Scientist: The surface this nanobody covers is a patch of helices and loops where hydrophobic side chains lie among polar and charged ones. It belongs to a STAS/SEC14 domain-containing protein from Hymenobacteraceae.

The target sequence is: MNIFHNSFIKLDYEPTTDVLSVNMPTVNVVNMSEVKHTLEIIVEHVRSYDVKRLLVDARKTEIEIDEDIYTAIVSEFSRSLMATRLQKVARIVSSSTVRENVVKKVYGENKLTLEFKNFTDIAPAMEWLVQRER

The starting binder is: QVQLVESGGGLVQAGGSLRLSCAASGSISRFNAMGWYRQAPGKQREVVATSFIGGYTFYADSVKGRFTISRDNDKNTVDLQMNNLKPEDTADYYCRAYRRISRGSALSYWGQGTQVTVSS

The two are predicted to dock like this:
């Protein structure tokens, strides 16, 4: 069920699996303020719907800013998510286009409160997210 | 045609302060972002601070708490207040500005640079 959309993202929530799904936008210098606001919207919906499982589709996401800036953005987002009751994050990436080391490093350093895993396809990501492991 | 002109560099002792200024000249629209980069001898150019339209500011970890970026959109200027300077801050400092040309793309502009030397 679509619970939010704008020109940048669409949030779909499935109550039966408790999965919130989002398509992440491209990050560049001209849309930085919108990207920051978008990440805040995601955290707000995770909190208000008490979401336990997040699917982030980043297959079309390009990173067109300095790595240090991107790392700061991802770190802030990760800290905000860890302040919710979120348990699992699956991120779907294109093998050719995304700065995987930044995201893995940030989540590795902060993974004490949630599980994080990258995938290349939706089906295995959803299968992992909805697994009954408590 | 856009030109960025930096000023305010120089020699300062460790612990001191400098204020860098960057002014854009020419026929100019408002910039989507303005910021400062630096390059020390033998090192890659790195971002120091960037002010984005909409209020987000970025600072490199190495300067956070010591440097403050400020921007005047009416004058198309960006300043960098540098406090508690360290020898490691010695570098050429470059102003950079971005102007949107479409929803997903921008032109960027560089200044010629201003030298900052921090003596121990």
């Amino acid at each position: 069920m679509n619970i939010f959309h704008n020109s940048f993202i669409k949030l779909d929530y499935e109550p039966t699996t408790d999965v919130l799904s989002v398509n992440m936008p491209t990050v560049n210098v001209v849309n930085m303020s919108e990207v920051k606001h978008t990440l805040e919207i995601i955290v707000e919906h995770v909190r208000s719907y008490d979401v336990k499982r997040l699917l982030v589709d980043a297959r079309k996401t390009e990173i067109e800013i300095d790595e240090d800036i991107y790392t700061a953005i991802v770190s802030e987002f990760s800290r905000s998510l860890m302040a919710t009751r979120l348990q699992k994050v699956a991120r779907i990436v294109s093998s050719s286009t995304v700065r995987e080391n930044v995201v893995k490093k940030v989540y590795g350093e902060n993974k004490l409160t949630l599980e994080f895993k990258n995938f290349t396809d939706i089906a295995p990501a959803m299968e992992w997210l909805v697994q009954r492991e408590r | 045609q856009v030109q960025l002109v930096e000023s305010g560099g120089g020699l300062v002792q460790a612990g001191g302060s400098l204020r860098l200024s960057c002014a854009a000249s020419g026929s100019i629209s408002r910039f989507n972002a303005m910021g400062w980069y630096r390059q020390a001898p033998g090192k890659q150019r790195e971002v120091v601070a960037t002010s984005f339209i909409g209020g987000y500011t970025f600072y490199a970890d190495s300067v956070k708490g010591r440097f403050t970026i400020s921007r005047d959109n009416d004058k198309n200027t960006v300043d960098l207040q540098m406090n508690n300077l360290k020898p490691e801050d010695t570098a050429d400092y470059y102003c950079r500005a971005y102007r949107r040309i479409s929803r997903g793309s921008a032109l960027s502009y560089w200044g010629q640079g201003t030298q900052v030397t921090v003596s121990s």

Numbering runs sequentially along each chain, with no antibody scheme. How do the two fit together?

Colleague: The structures and binding effects here are all computed predictions, and none is measured. The binder's CDR2 lays Phe52, Tyr56 and Phe58 across a target surface that includes Val29, Met32, Ile69 and Ala72. CDR3 meets the target loop from Asn28 to Val30, and framework Tyr37 hydrogen-bonds to target Asp66.

Scientist: What happens with leucine in place of Phe58, in CDR2?

Colleague: Predicted binding is about the same, so the starting design stays the running best. The phenylalanine rests against target Asp68, Ile69 and Ala72, and the leucine against Ile69, Ala72 and Ile73. Elsewhere, binder Tyr56 gains a hydrogen bond to target Glu76, while binder Phe52 loses touch with Ile69. An aromatic ring seems dispensable at position 58.

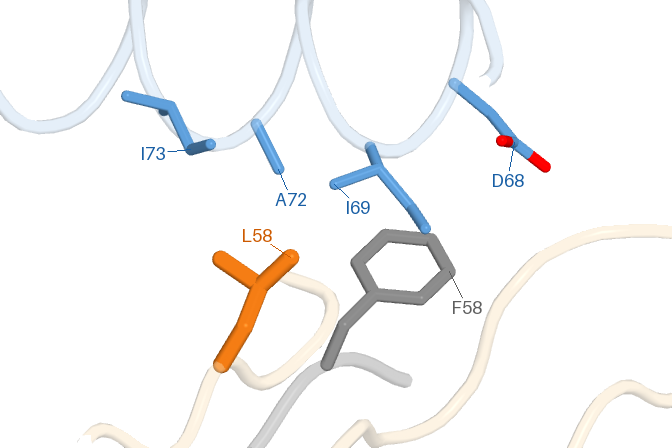
Leucine (new, orange) in place of Phe58 (old, gray), with target Asp68, Ile69, Ala72 and Ile73 in blue. The close-ups each come from a single predicted structure, whose polar contacts are dashed; the description keeps to bonds found in a majority of the models.

Scientist: And leucine in place of Arg100, in CDR3?

Colleague: That mutant is predicted to bind worse, and the arginine stays. Both side chains lie against target Val30, so the contacts don't explain the drop. Losing a positive charge near an acidic surface is one possible reason.

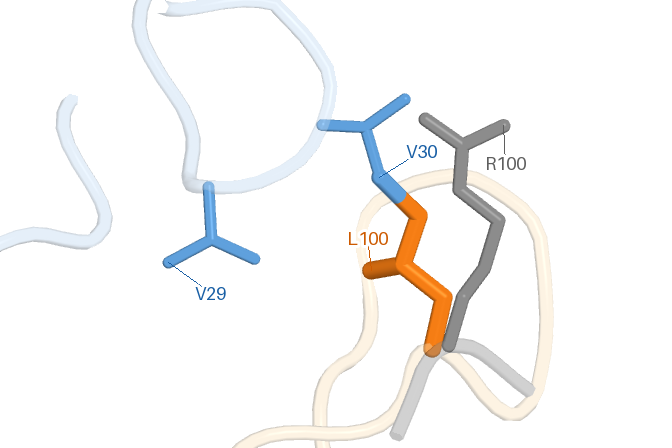
Leucine in place of Arg100 near target Val29 and Val30, with the old binder laid onto the new pose.

Scientist: What about arginine in place of Ser108, further along CDR3?

Colleague: The change is expected to enhance affinity, and this mutant becomes the running best. Serine has no steady contact with the target, whereas arginine forms a salt bridge with target Asp66 and a hydrogen bond to the backbone of Glu64. Its length and charge plausibly suit this acidic loop. Binder Tyr37 also gains a hydrogen bond to target Asp68, and binder Ile53 and Tyr98 settle against target Val30 and Asp66, respectively.

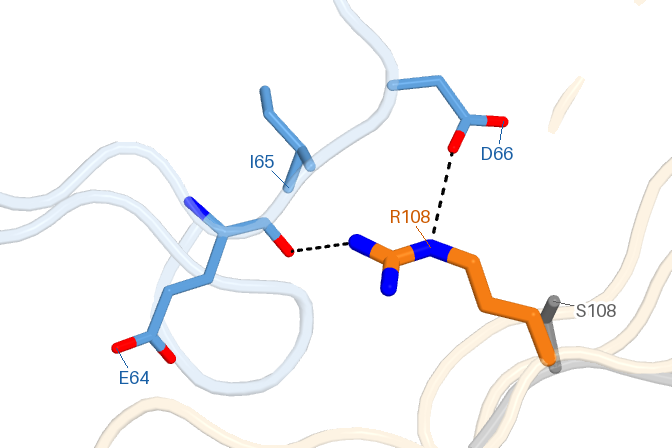
Arginine in place of Ser108 near target Glu64, Ile65 and Asp66, with the old binder laid onto the new pose.

Scientist: How does phenylalanine in place of Tyr98, also in CDR3, compare with that?

Colleague: The predicted effect is neutral, and tyrosine is retained. Either ring sits against target Val29 and Asp66, but without the hydroxyl the hydrogen bond to Asp66 goes. Binder Tyr37 loses its bond to target Asp68, while binder Tyr56 gains contact with target Ile73. The hydroxyl appears to add little on balance.

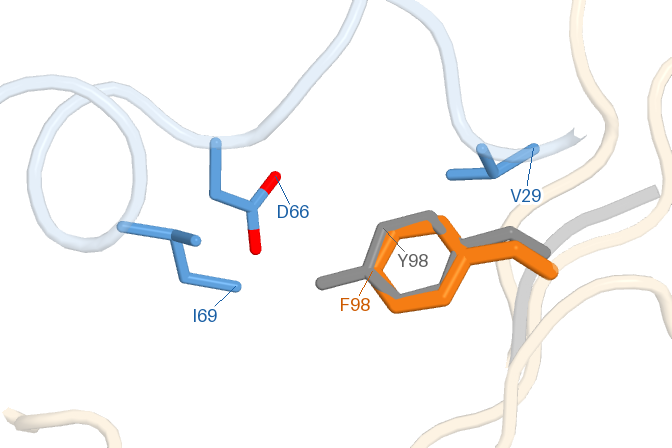
Phenylalanine in place of Tyr98, with target Val29, Asp66 and Ile69.

Scientist: Suppose CDR3 takes leucine in place of Tyr98 together with arginine in place of Gly104.

Colleague: By the model, this mutant is far less likely to bind, and neither change is kept. In the running best, Tyr98 contacts target Val29 and Asp66, and the backbone of Gly104 hydrogen-bonds to target Glu64. The mutant cannot be placed reliably on the target. Losing the flat ring could be responsible, as could crowding or stiffening the loop at the glycine, but the two can't be separated.

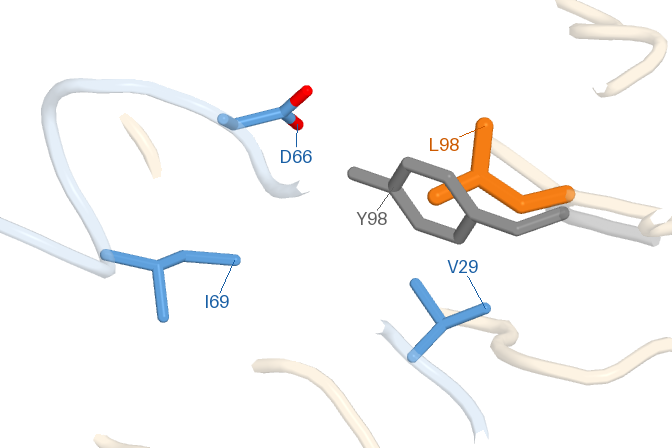
Leucine in place of Tyr98, with target Val29, Asp66 and Ile69.

Scientist: Back in CDR2, what does asparagine in place of Phe52 do?

Colleague: It is expected to reduce affinity sharply, so Phe52 stays. The ring spans target Val29, Met32 and Ile69, joining hydrophobic residues from separate stretches of the chain. With asparagine, no trustworthy bound arrangement emerges. A small polar amide is probably a poor cover for that greasy patch.

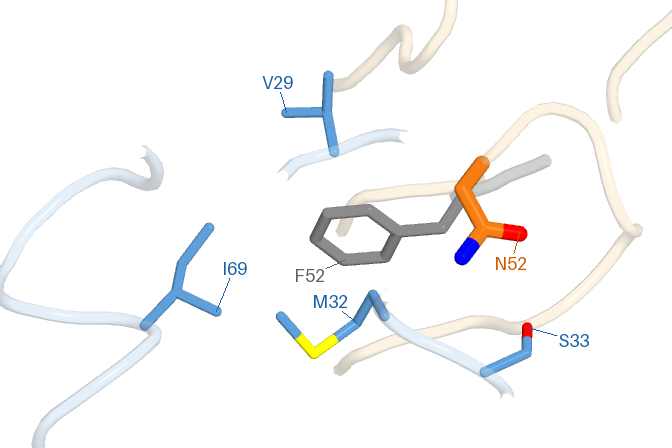
Asparagine in place of Phe52, laid onto the earlier design's pose, with target Val29, Met32, Ser33 and Ile69.

Scientist: And lysine in place of Arg108 in CDR3?

Colleague: Expected affinity hardly moves, and the running best keeps arginine. Lysine preserves the salt bridge with target Asp66 but lacks the hydrogen bond to the Glu64 backbone. That suggests the charge pairing matters more than the extra bond.

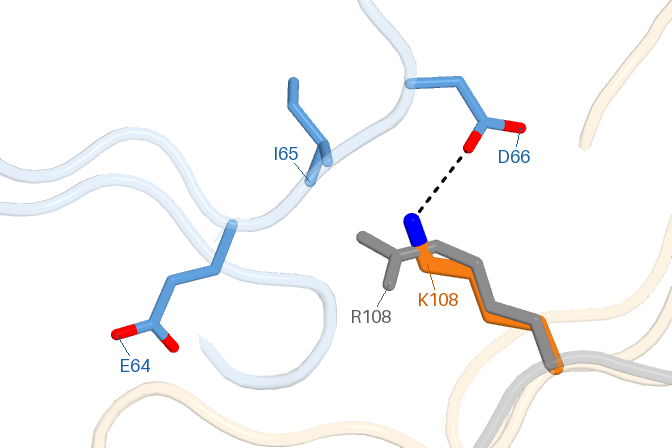
Lysine in place of Arg108, with target Glu64, Ile65 and Asp66.

Scientist: What comes of leucine in place of Tyr56, in CDR2?

Colleague: The predicted effect is strongly negative, and the change is dropped. Tyrosine lies along target Met32, Ser33 and Lys36, with its backbone hydrogen-bonded to Ser33. The mutant's position is too uncertain for reading contacts. Leucine is hydrophobic, but it may lack the reach and broad face needed to cover this helix.

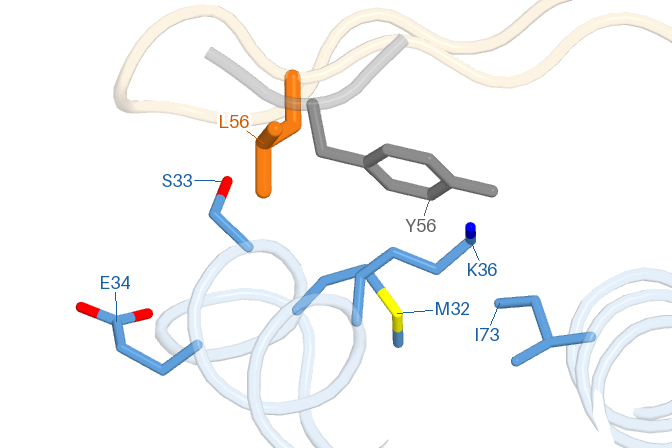
Leucine in place of Tyr56, laid onto the earlier design's pose, with target Met32, Ser33, Glu34, Lys36 and Ile73.

Scientist: How about valine in place of Arg108?

Colleague: This mutant is predicted to bind far worse, so arginine remains. There is no dependable model of the complex, but a short, uncharged valine cannot replace the salt bridge to target Asp66. Serine, valine, lysine and arginine together point to a preference for a long, positive side chain here.

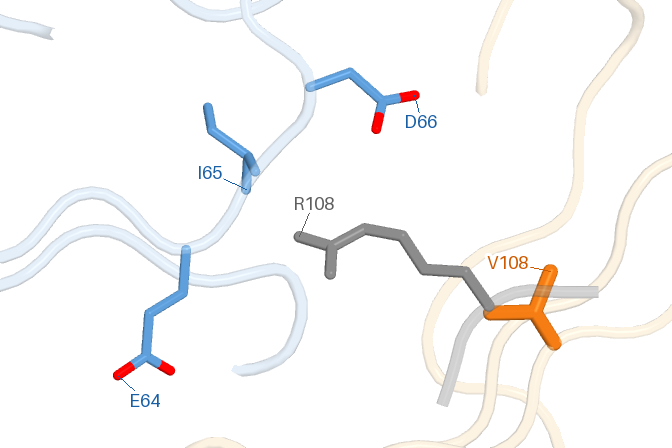
Valine in place of Arg108, with target Glu64, Ile65 and Asp66.

Scientist: What if CDR2 has asparagine in place of both Ile53 and Gly55?

Colleague: The mutant is about as likely to bind as the running best, by the model, and is not carried forward. Ile53 touches target Val30 and makes a backbone hydrogen bond to Ser33, whereas Asn53 only grazes Ser33. Position 55 loses its faint contact with that serine, and binder Gly54 and Tyr56 lose their backbone bonds to it. The contacts don't explain why these losses cost so little.

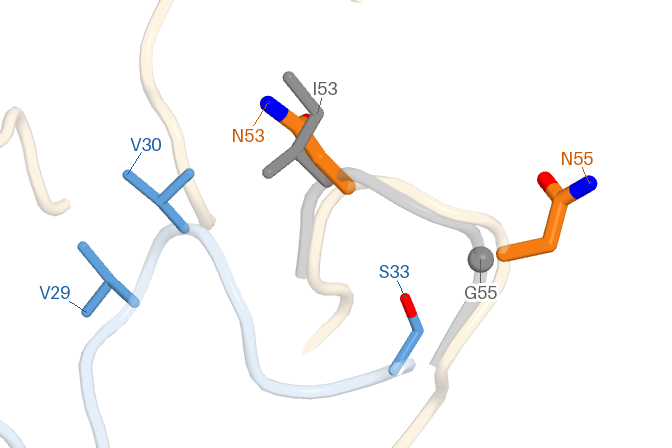
Asparagines in place of Ile53 and Gly55, with target Val29, Val30 and Ser33.

Scientist: In the same loop, what about isoleucine in place of Thr50 with leucine in place of Phe58?

Colleague: The pair is predicted to bind better, and both changes enter the running best. Threonine only brushes target Ile69, while isoleucine nestles against it, and Leu58 keeps the phenylalanine's contacts with Ile69 and Ala72. Binder Tyr37 loses its hydrogen bond to target Asp66, and binder Val47 parts from target Asp68 and Ile69. A better hydrophobic fit around Ile69 may outweigh those losses. Leu58 alone is neutral in the starting design, but Ile50 never appears alone, so the credit belongs to the pair.

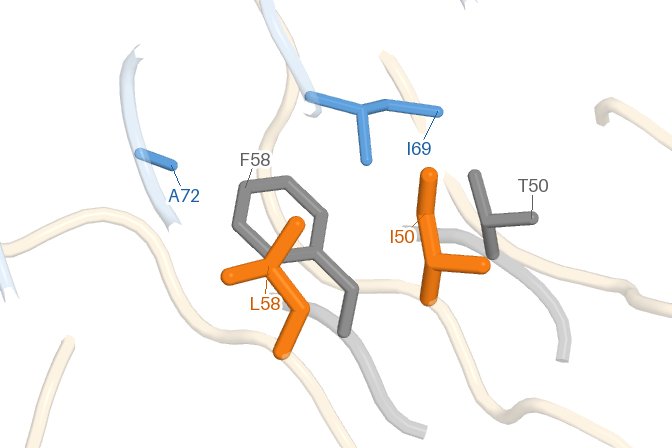
Isoleucine in place of Thr50 and leucine in place of Phe58, with target Ile69 and Ala72.

Scientist: And asparagine in place of Tyr56?

Colleague: A large reduction in affinity is expected, and tyrosine stays. The model finds no convincing placement for this mutant. Asparagine can hydrogen-bond, but it is probably too small to reproduce the ring's contact with target Met32, Ser33 and Lys36. Since leucine also fares badly, neither polarity nor hydrophobicity alone seems enough.

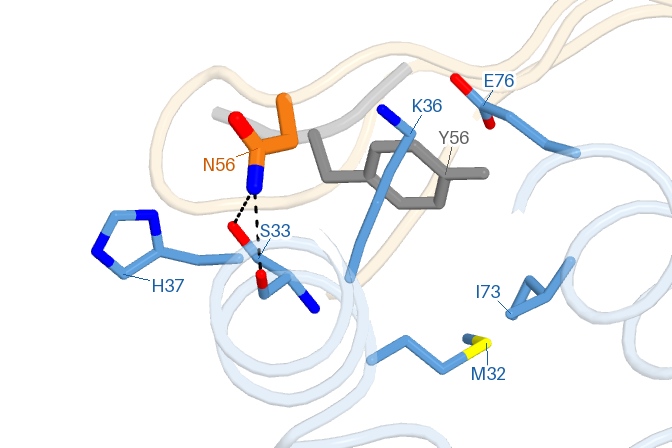
Asparagine in place of Tyr56, with target Met32, Ser33, Lys36, His37, Ile73 and Glu76.

Scientist: In the binder's CDR1, what does tryptophan in place of Asn32 do?

Colleague: Its predicted effect is negative, so it is set aside. Asparagine leans on target Val29, while tryptophan lies against Val30 and hydrogen-bonds to its backbone. In the framework, Tyr37 regains its bond to target Asp66, and Val47 gains contact and a backbone bond with target Asp68. However, binder Phe52 loses target Ile69, Gly55 loses a backbone bond to target Ser33, and Tyr98 no longer rests against Asp66. The bulky ring may shift the binder at the expense of more useful contacts.

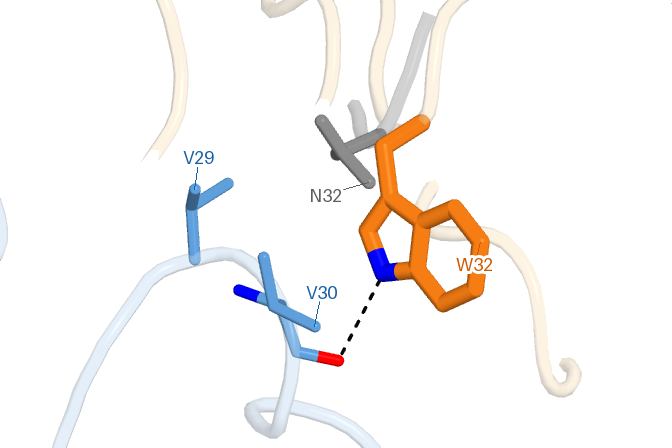
Tryptophan in place of Asn32, with target Val29 and Val30.

Scientist: What about serine in place of Ala106, in CDR3?

Colleague: By the model, this mutant is more likely to bind, and it becomes the running best. Alanine has no lasting target contact, and serine only skims target Val29. Nearby, though, binder Arg103 gains a salt bridge with target Glu62. The benefit may be indirect, with serine favoring a loop shape that brings those charges together.

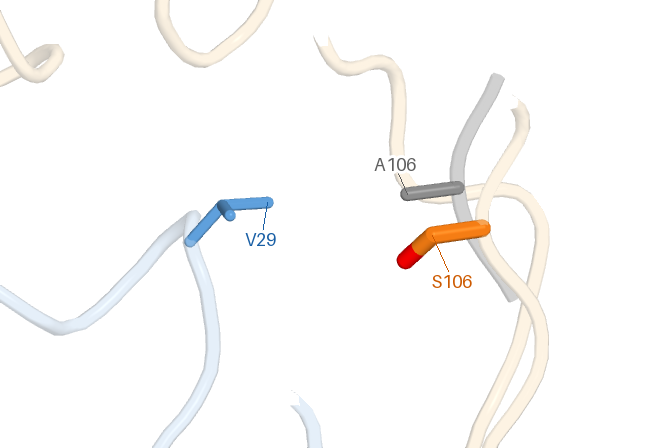
Serine in place of Ala106, with target Val29.

Scientist: And lysine in place of Arg103, in that loop?

Colleague: Predicted binding is essentially unchanged, and arginine is kept. Both residues form the salt bridge with target Glu62, so either positive group seems to serve.

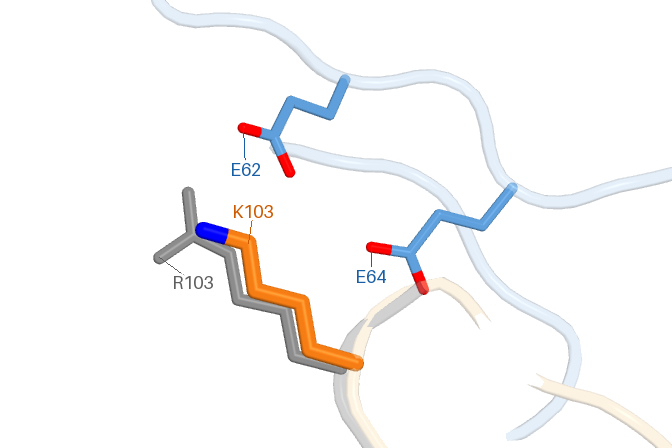
Lysine in place of Arg103, with target Glu62 and Glu64.

Scientist: Which design comes out best overall?

Colleague: The one carrying Ile50, Leu58, Ser106 and Arg108. It is predicted to bind far better than the start, although confidence in its modelled interface is only moderate.

Its sequence is: QVQLVESGGGLVQAGGSLRLSCAASGSISRFNAMGWYRQAPGKQREVVAISFIGGYTLYADSVKGRFTISRDNDKNTVDLQMNNLKPEDTADYYCRAYRRISRGSSLRYWGQGTQVTVSS

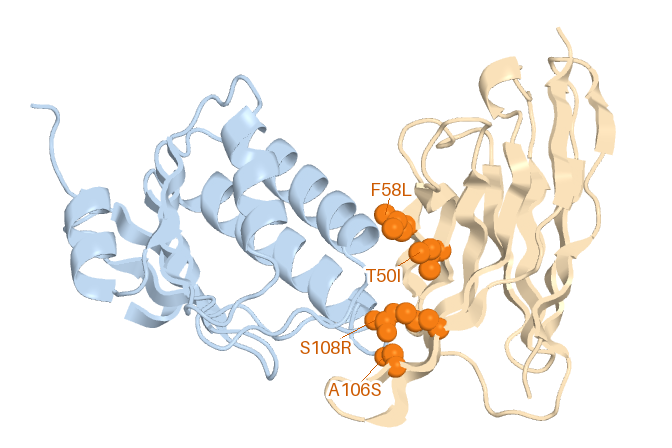
The whole final complex, with the target pale blue, the binder pale orange and the side chains that differ from the start as orange spheres.

Scientist: So what does this target want from a binder?

Colleague: The predictions favor hydrophobic cover from CDR2 and positive charge from CDR3. Aromatic rings are preferred at binder position 52, over target Val29, Met32 and Ile69, and at 56, along target Met32, Ser33 and Lys36. Binder Ile50 and Leu58 together suit the helix bearing target Ile69 and Ala72.

For the target's acidic loop, the predictions favor arginine or lysine at binder position 108, facing Asp66, and accept either at 103, facing Glu62. They prefer serine to alanine at 106, and arginine to leucine at 100, where it pairs with target Glu64 in the final model. Binder position 98 takes tyrosine or phenylalanine.

They argue against asparagine at binder position 52, leucine or asparagine at 56, a short uncharged residue at 108, bulky tryptophan at 32, and leucine at 98 combined with arginine at 104.